# Refining a nanobody against a rhodanese domain protein

Our target was a rhodanese domain-containing protein from Sulfolobaceae: MTQVIESYSSPFYKNIIDLPPSMVRKLWKSGKIMILDIRTPQEYEEHHIPGAILAPLDYLEHLTELFEDKEVAVVCEHGNRARYATYGMPHLYKKRAYYMIGGMALWMCLPVA

Our binder began as this nanobody, numbered sequentially along the chain: DVQLVESGGGVVQPGGSLRLSCVASGYTVSRNINGWYRQAPGKEREKVAHIFLNGETIYADSAKGRFTISRDESKNTVYLQMNSLRPEDTAAYYCRALPFSSTPGYWGQGTLVTVSS

This is the structural model for those sequences.
């Protein structure tokens, strides 16, 4: 009951918002957010959003103290890891966190700005 | 063996400047997260600045606009340029390296900065 209540808490959902990649790109270009790429170092090295910060999921809890004062967009390859890292770990974020829908796969479909 | 050696601390008047250096061995600064922390007497250690693999930086509110973190890959060194120093900046300053691993990271031994008239 107690652990279910903690996961059920609505205040964490108010701080986590779903955004499509087009909106994440708009916010990032305006300087309002940082992008956390939670994929592996190898996935990041192969390609990544310019300016995105590598913060691999396996080590994310060790790194989130560095971002606690920042609004962040959480990005993985297809969205599954990022959903876990946001809605499954809401305690990591003191400020707004954006779950990027569809991950890098959908990001790569964006028209060249 | 990872080692971090800080230097550049000292005594300076309010409004003055100092540049701290952290020379690293046993790892490459451009392949790791690097940061500066400080601890004033009787206070908890606090974040000051971090620089990430891609060169992006984050600063504590108390440091924004006055301090600049940078690195020089050719010298395997991380810097903290501190301008417009205030007495509340008086602290021991520590360099930190954060590899992508389960370790808590590496710390230098610290360099003392004293801001007083």
């Amino acid at each position: 009951m107690t652990q279910v209540i903690e996961s059920y808490s609505s205040p964490f959902y108010k701080n986590i918002i779903d955004l499509p990649p087009s909106m994440v790109r708009k916010l990032w270009k305006s300087g309002k957010i940082m992008i956390l790429d939670i994929r592996t170092p190898q996935e990041y090295e192969e390609h990544h959003i310019p300016g995105a910060i590598l913060a691999p999921l396996d080590y994310l809890e060790h790194l989130t103290e560095l971002f606690e004062d920042k609004e962040v967009a959480v990005v993985c390859e297809h969205g599954n890891r990022a959903r876990y890292a946001t809605y499954g770990m809401p305690h990591l974020y003191k400020k707004r966190a954006y779950y990027m829908i569809g991950g890098m796969a959908l990001w790569m479909c964006l028209p060249v700005a | 063996d990872v080692q971090l050696v800080e230097s550049g601390g000292g005594v300076v008047q309010p409004g003055g400047s100092l540049r701290l250096s952290c020379v690293a061995s046993g790892y490459t600064v451009s392949r790791n997260i690097n940061g500066w922390y400080r601890q004033a007497p009787g206070k908890e250690r606090e974040k000051v600045a971090h620089i990430f693999l891609n060169g992006e930086t984050i600063y504590a509110d108390s440091a924004k606009g006055r301090f600049t973190i940078s690195r020089d890959e050719s010298k395997n060194t991380v810097y903290l340029q501190m301008n417009s120093l205030r007495p509340e900046d008086t602290a021991a300053y520590y360099c930190r390296a954060l590899p992508f691993s389960s370790t808590p990271g590496y710390w230098g031994q610290g360099t003392l900065v004293t801001v007083s008239s």

Every structure and binding effect described here was computed, and none was measured.

## 1. Phe100Val

Predicted binding after Phe100Val, in the binder's CDR3 loop, was far worse than that of the starting design, which remained our baseline. The phenyl ring had rested against the target's Leu54, Pro56, Tyr59 and Leu63. With valine, no reliable complex emerged, probably because this short side chain could not span that hydrophobic patch.

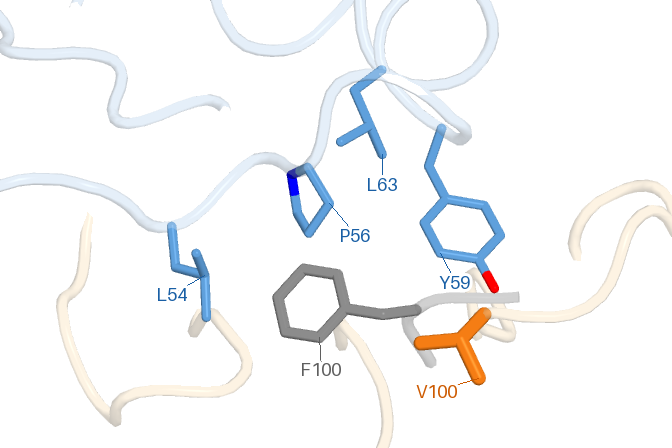
Phe100Val, with the old side chain in gray, the new one in orange, and target residues Leu54, Pro56, Tyr59 and Leu63 in blue. These views use one predicted model apiece and draw its polar contacts as dashes; the text counts only contacts that most of the models share.

## 2. Leu98Ser

Where Leu98Ser was made, also in CDR3, predicted affinity fell steeply, and the baseline stood. Leucine had leaned on the target's helical Leu66, whereas the serine candidate could not be placed with any certainty. A small polar group was presumably a poor partner for that greasy surface.

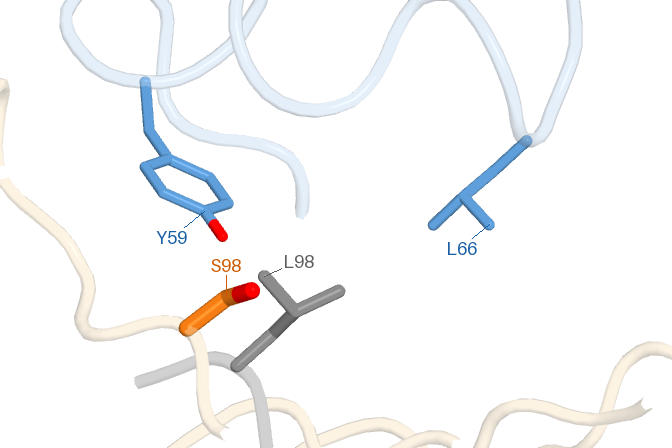
Leu98Ser beside the target's Tyr59 and Leu66.

## 3. Phe100Tyr

The Phe100Tyr candidate looked, in prediction, like a better binder than the baseline, and took its place. Tyrosine kept a ring against the target's Leu54, Pro56 and Leu63 and added a hydrogen bond to the Leu54 backbone. That bond may have outweighed the losses, which included packing against target Tyr59 and a hydrogen bond from binder Asn54 to the backbone of target Ala52.

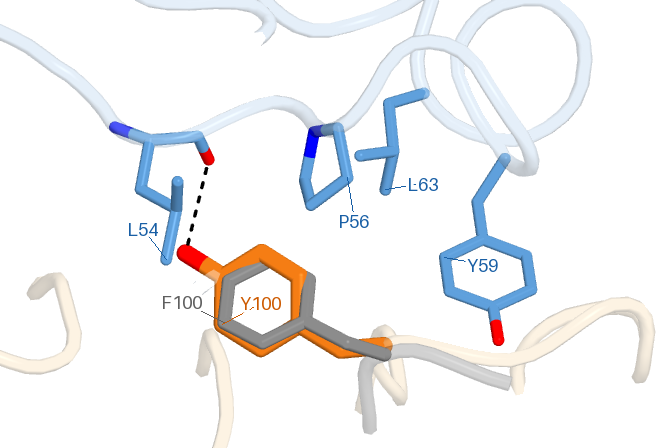
Phe100Tyr among the target's Leu54, Pro56, Tyr59 and Leu63.

## 4. Ser102Gly

With Ser102Gly in CDR3, modelled recognition of the target was essentially intact, and the baseline kept its serine. A backbone hydrogen bond to target His62 gave way to a glancing contact with target Tyr59, while binder Glu56 regained target Ile53. Serine's side chain seemed to contribute little.

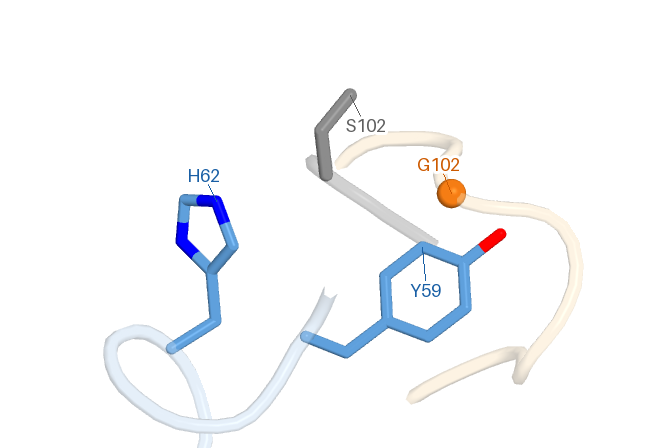
Ser102Gly near the target's Tyr59 and His62.

## 5. His50Ser, Asn54Met and Leu98Met

Computed binding after His50Ser and Asn54Met in CDR2, with Leu98Met in CDR3, was worse than the baseline's, so all were dropped. Ser50 only grazed target Leu66, where histidine had packed. Met54 still lay against target Tyr44 but lacked asparagine's hydrogen bond to it. Met98 extended its reach to target Leu63, apparently without compensating, though we could not separate these effects.

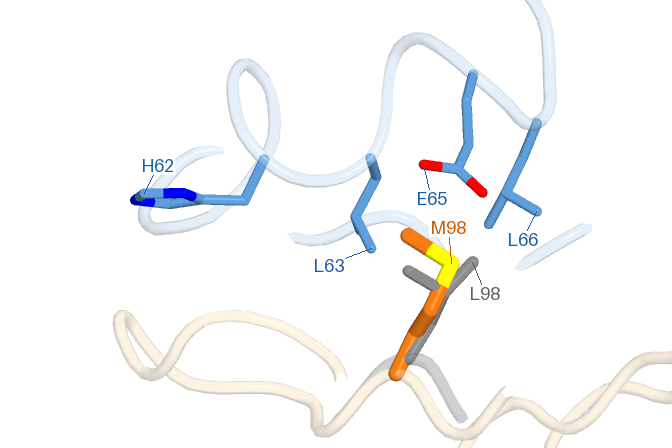
Leu98Met with the target's His62, Leu63, Glu65 and Leu66.

## 6. Ile58Phe and Ser102Val

When Ile58Phe in CDR2 was paired with Ser102Val, expected affinity declined, and neither mutation was kept. Phe58 touched the target's Met34 and Lys70 as well as Ile53, its predecessor's partner. Val102 retained the backbone hydrogen bond to target His62 and also packed against it. So the interface looked richer, and the contacts did not explain the decline.

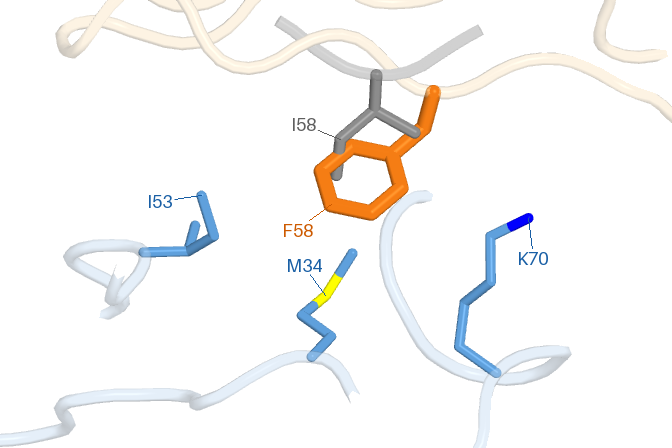
Ile58Phe beside the target's Met34, Ile53 and Lys70.

## 7. Phe52Tyr, Pro99Asn and Ser101Arg

The candidate with Phe52Tyr in CDR2 and Pro99Asn and Ser101Arg in CDR3 was modelled as a much worse binder, and was discarded. Phe52 had sat against the target's Ile53 and Leu66, while Pro99 and Ser101 had only brushed the target. A hydroxyl among nonpolar neighbours might have hurt, as might a reshaped loop, but we had no trustworthy structure to tell us.

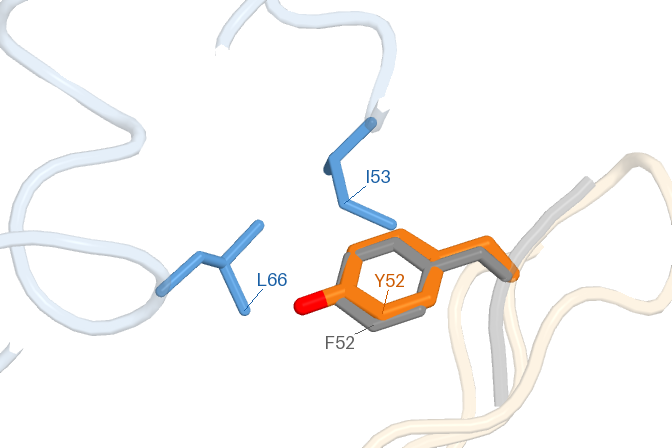
Phe52Tyr with the target's Ile53 and Leu66.

## 8. Tyr100Leu

In the Tyr100Leu candidate, predicted recognition was poorer, so tyrosine stayed. Leucine still met the target's Leu54 and Pro56, but lost both Leu63 and the hydrogen bond to the Leu54 backbone. Being hydrophobic, it appeared, was only part of the job.

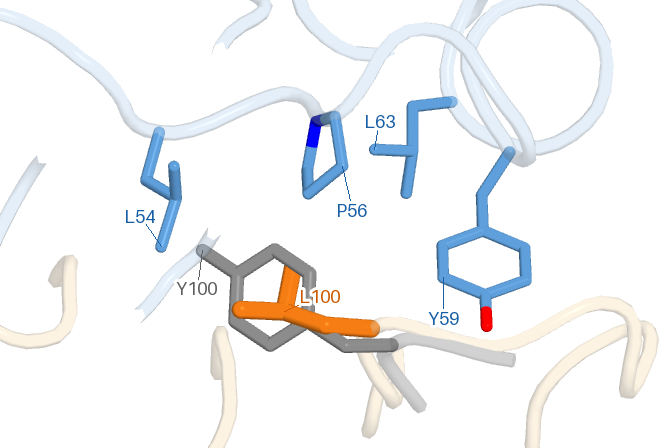
Tyr100Leu among the target's Leu54, Pro56, Tyr59 and Leu63.

## 9. Arg96Tyr

Modelled binding after Arg96Tyr, at the base of CDR3, was far worse than that of the baseline, which held. Arginine had formed a salt bridge with the target's Glu65. A neutral ring could not supply that charge, which may be why no convincing binding arrangement appeared.

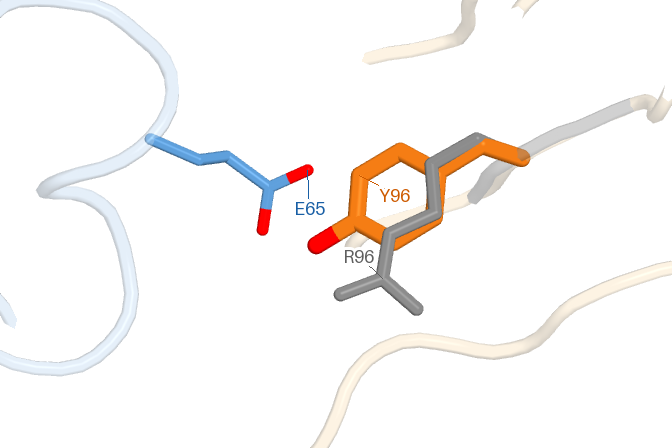
Arg96Tyr near the target's Glu65, with the candidate overlaid on the earlier design's pose.

## 10. Ile33Thr and Leu98Pro

Where Ile33Thr in CDR1 joined Leu98Pro, computed affinity plunged, and the pair was set aside. Both original side chains had pressed on the target's Leu66, and without them the binder's placement became uncertain. Lost hydrophobic cover was one plausible cause, and backbone strain from proline another.

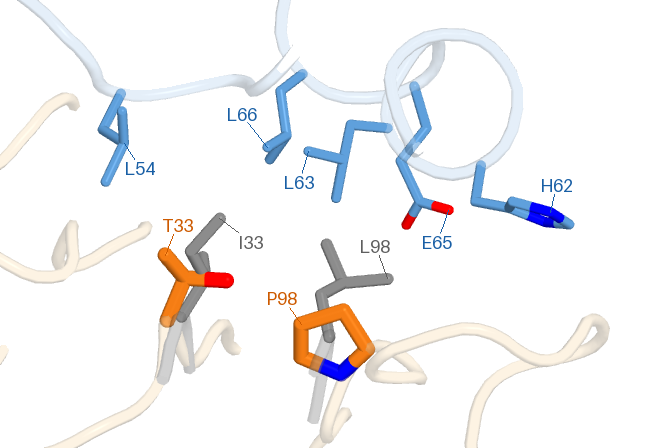
Leu98Pro and Ile33Thr, overlaid on the earlier pose, with the target's Leu54, His62, Leu63, Glu65 and Leu66.

## 11. Pro99Leu, Thr103Lys and Pro104Glu

The candidate carrying Pro99Leu, Thr103Lys and Pro104Glu, all in CDR3, looked like a far better binder in prediction, and became the baseline. Thr103 and Pro104 had made no lasting contact with the target. Now Lys103 lay against the target's Asp58 and Tyr59, forming a salt bridge with Asp58, and Glu104 skimmed that same tyrosine.

Leu99 hydrogen-bonded through its backbone to target Tyr59, something proline, lacking an amide hydrogen, was less equipped to do. Charge pairing and a loop freed of prolines could both have helped, but no mutation was tested alone.

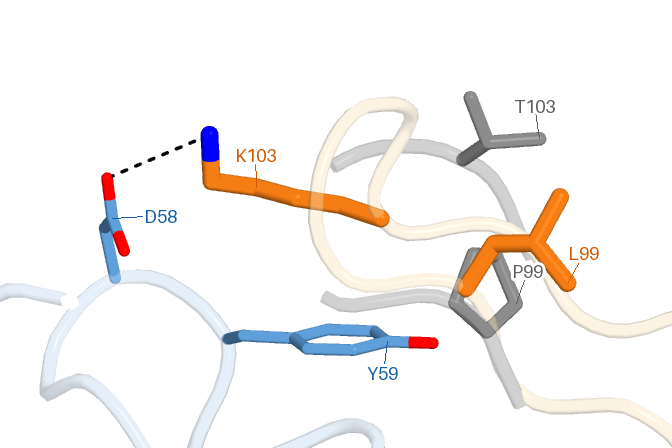
Thr103Lys and Pro99Leu beside the target's Asp58 and Tyr59, with the old binder overlaid on the new pose.

## 12. Tyr100Met and Lys103Asp

With Tyr100Met and Lys103Asp, computed recognition was much poorer, and neither went forward. Methionine kept the target's Pro56 and Tyr59 but let go of Leu54. Asp103 made a backbone hydrogen bond to target His62, but the salt bridge to target Asp58 was gone. Losing the ring, reversing the charge, or both could have been responsible.

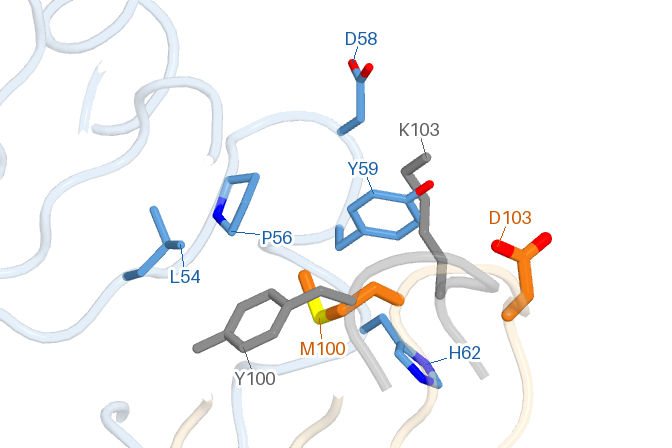
Tyr100Met and Lys103Asp with the target's Leu54, Pro56, Asp58, Tyr59 and His62.

## 13. Gly105Ser

Expected binding after Gly105Ser, late in CDR3, was on par with that of the baseline, so glycine remained. Neither residue engaged the target consistently, which fitted that result, although binder Leu98 lost touch with target Leu63.

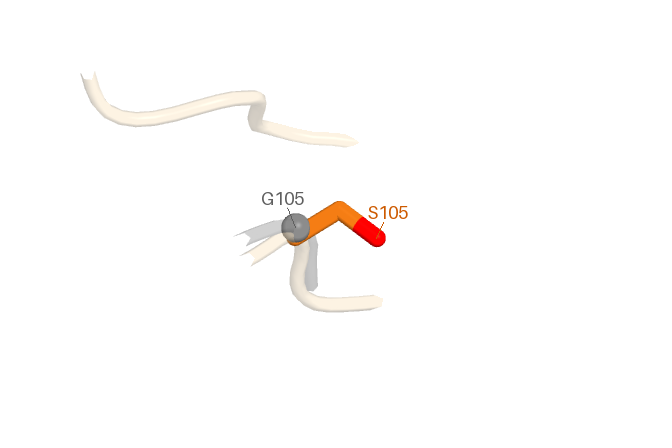
Gly105Ser, with no target residue near enough to be drawn.

## 14. Phe52Leu, Ile58Tyr and Tyr100Phe

Where Phe52Leu, Ile58Tyr and Tyr100Phe were combined, predicted affinity dropped sharply, leaving the baseline in place. These mutations removed a ring from the target's Ile53 and Leu66, added bulk near its Met34, and took the hydroxyl from the residue bonded to its Leu54. No dependable complex resulted. Phe100 had been weaker but workable in the starting model, so the CDR2 mutations probably shared the blame.

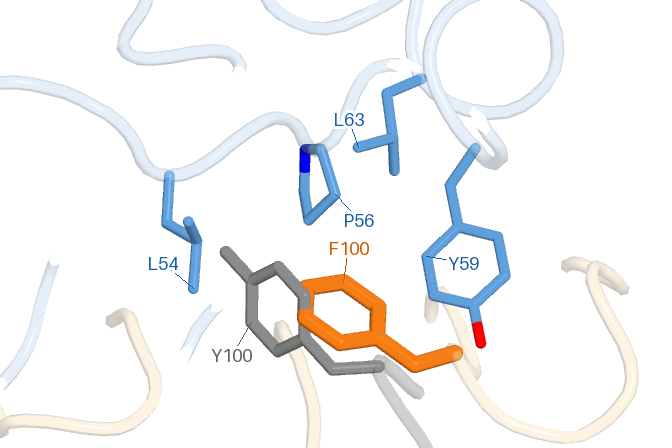
Tyr100Phe among the target's Leu54, Pro56, Tyr59 and Leu63.

## 15. Glu56Met, Tyr59Asp and Tyr100His

The candidate with Glu56Met and Tyr59Asp in CDR2, plus Tyr100His, was predicted to be a worse binder, and was not adopted. Met56 kept glutamate's contacts with the target's Gly51 and Ile53, while binder Asp59 lost a faint touch on target Lys70. His100 left the target's Leu54 and Pro56, staying on its Tyr59 and making a backbone hydrogen bond to its His62. The whole binder shifted, bringing CDR1 onto target Tyr59, so blame was hard to assign.

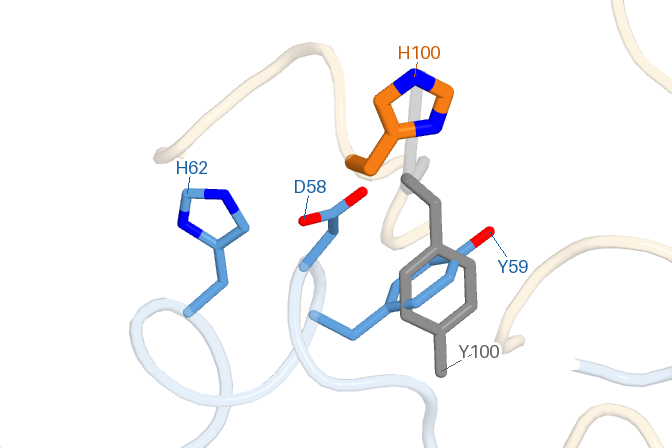
Tyr100His with the target's Asp58, Tyr59 and His62, the old binder overlaid on the new pose.

## 16. Tyr100Leu

When Tyr100Leu was tried on the current baseline, modelled recognition was far poorer, and tyrosine again stayed. Leucine settled against the target's Tyr59 and Leu63, abandoning Leu54 and Pro56. Its binder neighbours suffered too: Leu99 lost its hydrogen bond and Lys103 its salt bridge. We could infer that tyrosine helped position the surrounding loop.

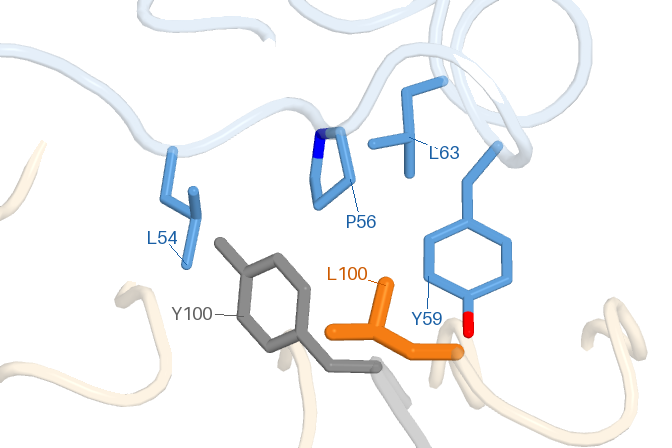
Tyr100Leu beside the target's Leu54, Pro56, Tyr59 and Leu63.

## 17. Ile33Val and Leu53Ile

Predicted binding after Ile33Val in CDR1 and Leu53Ile in CDR2 was better than the baseline's, and both were carried forward. Val33 kept target Leu63 and traded target Leu66 for Tyr59, to which its backbone also hydrogen-bonded. Binder Ile53 held target Leu54 and added Pro56.

Elsewhere, binder Asn54 took over from Tyr100 in bonding to the target's Leu54 backbone, and binder Phe52 reached target Leu63. Better shape matching may have offset the loss of Leu99's hydrogen bond and of a salt bridge from binder Lys47 to target Asp69. The credit belonged to the pair.

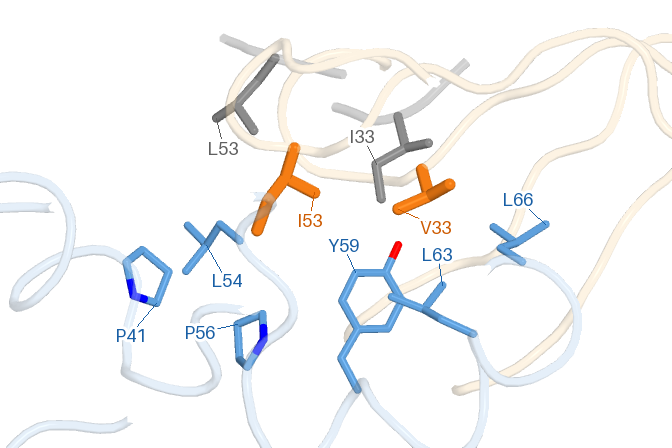
Ile33Val and Leu53Ile with the target's Pro41, Leu54, Pro56, Tyr59, Leu63 and Leu66.

## 18. Gly105Val

Where Gly105Val was made, computed affinity fell, and glycine was retained. Glycine had just grazed target His62; valine found no stable partner, and binder Tyr100 lost its packing and hydrogen bond with target Asp58. Since serine had been tolerated earlier, valine's branched bulk may have disturbed the loop.

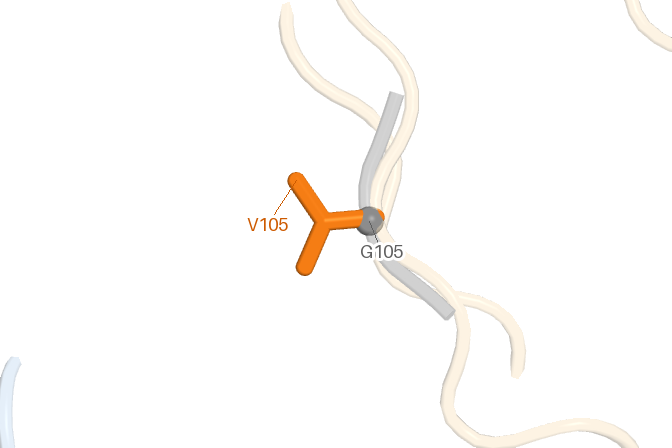
Gly105Val, with no target residue within drawing distance.

## What this target wanted

Candidate 17 was the best overall, and was predicted to bind far better than the start. It carried Ile33Val, Leu53Ile, Pro99Leu, Phe100Tyr, Thr103Lys and Pro104Glu.

Its sequence was: DVQLVESGGGVVQPGGSLRLSCVASGYTVSRNVNGWYRQAPGKEREKVAHIFINGETIYADSAKGRFTISRDESKNTVYLQMNSLRPEDTAAYYCRALLYSSKEGYWGQGTLVTVSS

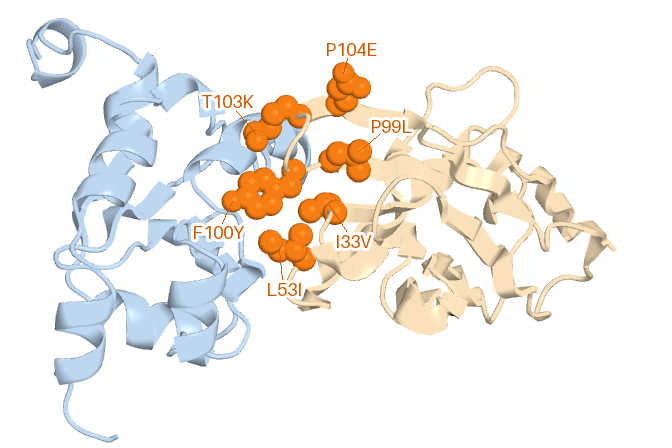
The final complex, with the target in pale blue, the binder in pale orange, and side chains that differ from the start as orange spheres.

So what did the predictions favor? First, they favored hydrophobic cover for the target's Ile53, Leu54, Pro56, Tyr59, Leu63 and Leu66. The binder supplied aliphatic side chains at 33, 53, 58 and 98, and rings at 50, 52 and 100. Position 100 gave the clearest evidence: tyrosine outperformed phenylalanine, and swapping the ring for valine or leucine was costly.

Second, they favored polar partners around that patch. In the final model, binder Asn54 hydrogen-bonded to the target's Tyr44 and the backbones of its Ala52 and Leu54, while framework Tyr37 and Lys47 engaged target Glu65. Arginine was strongly preferred to tyrosine at binder position 96, although its salt bridge was not among the final contacts. The favored CDR3 lacked prolines at 99 and 104 and carried Lys103, which ended up hydrogen-bonded to the backbone of target Asp58.

Finally, the predictions argued against a small polar residue at binder position 98, a branched one at 105 and, less certainly, an acid at 103. Extra contacts alone did not ensure better predicted binding.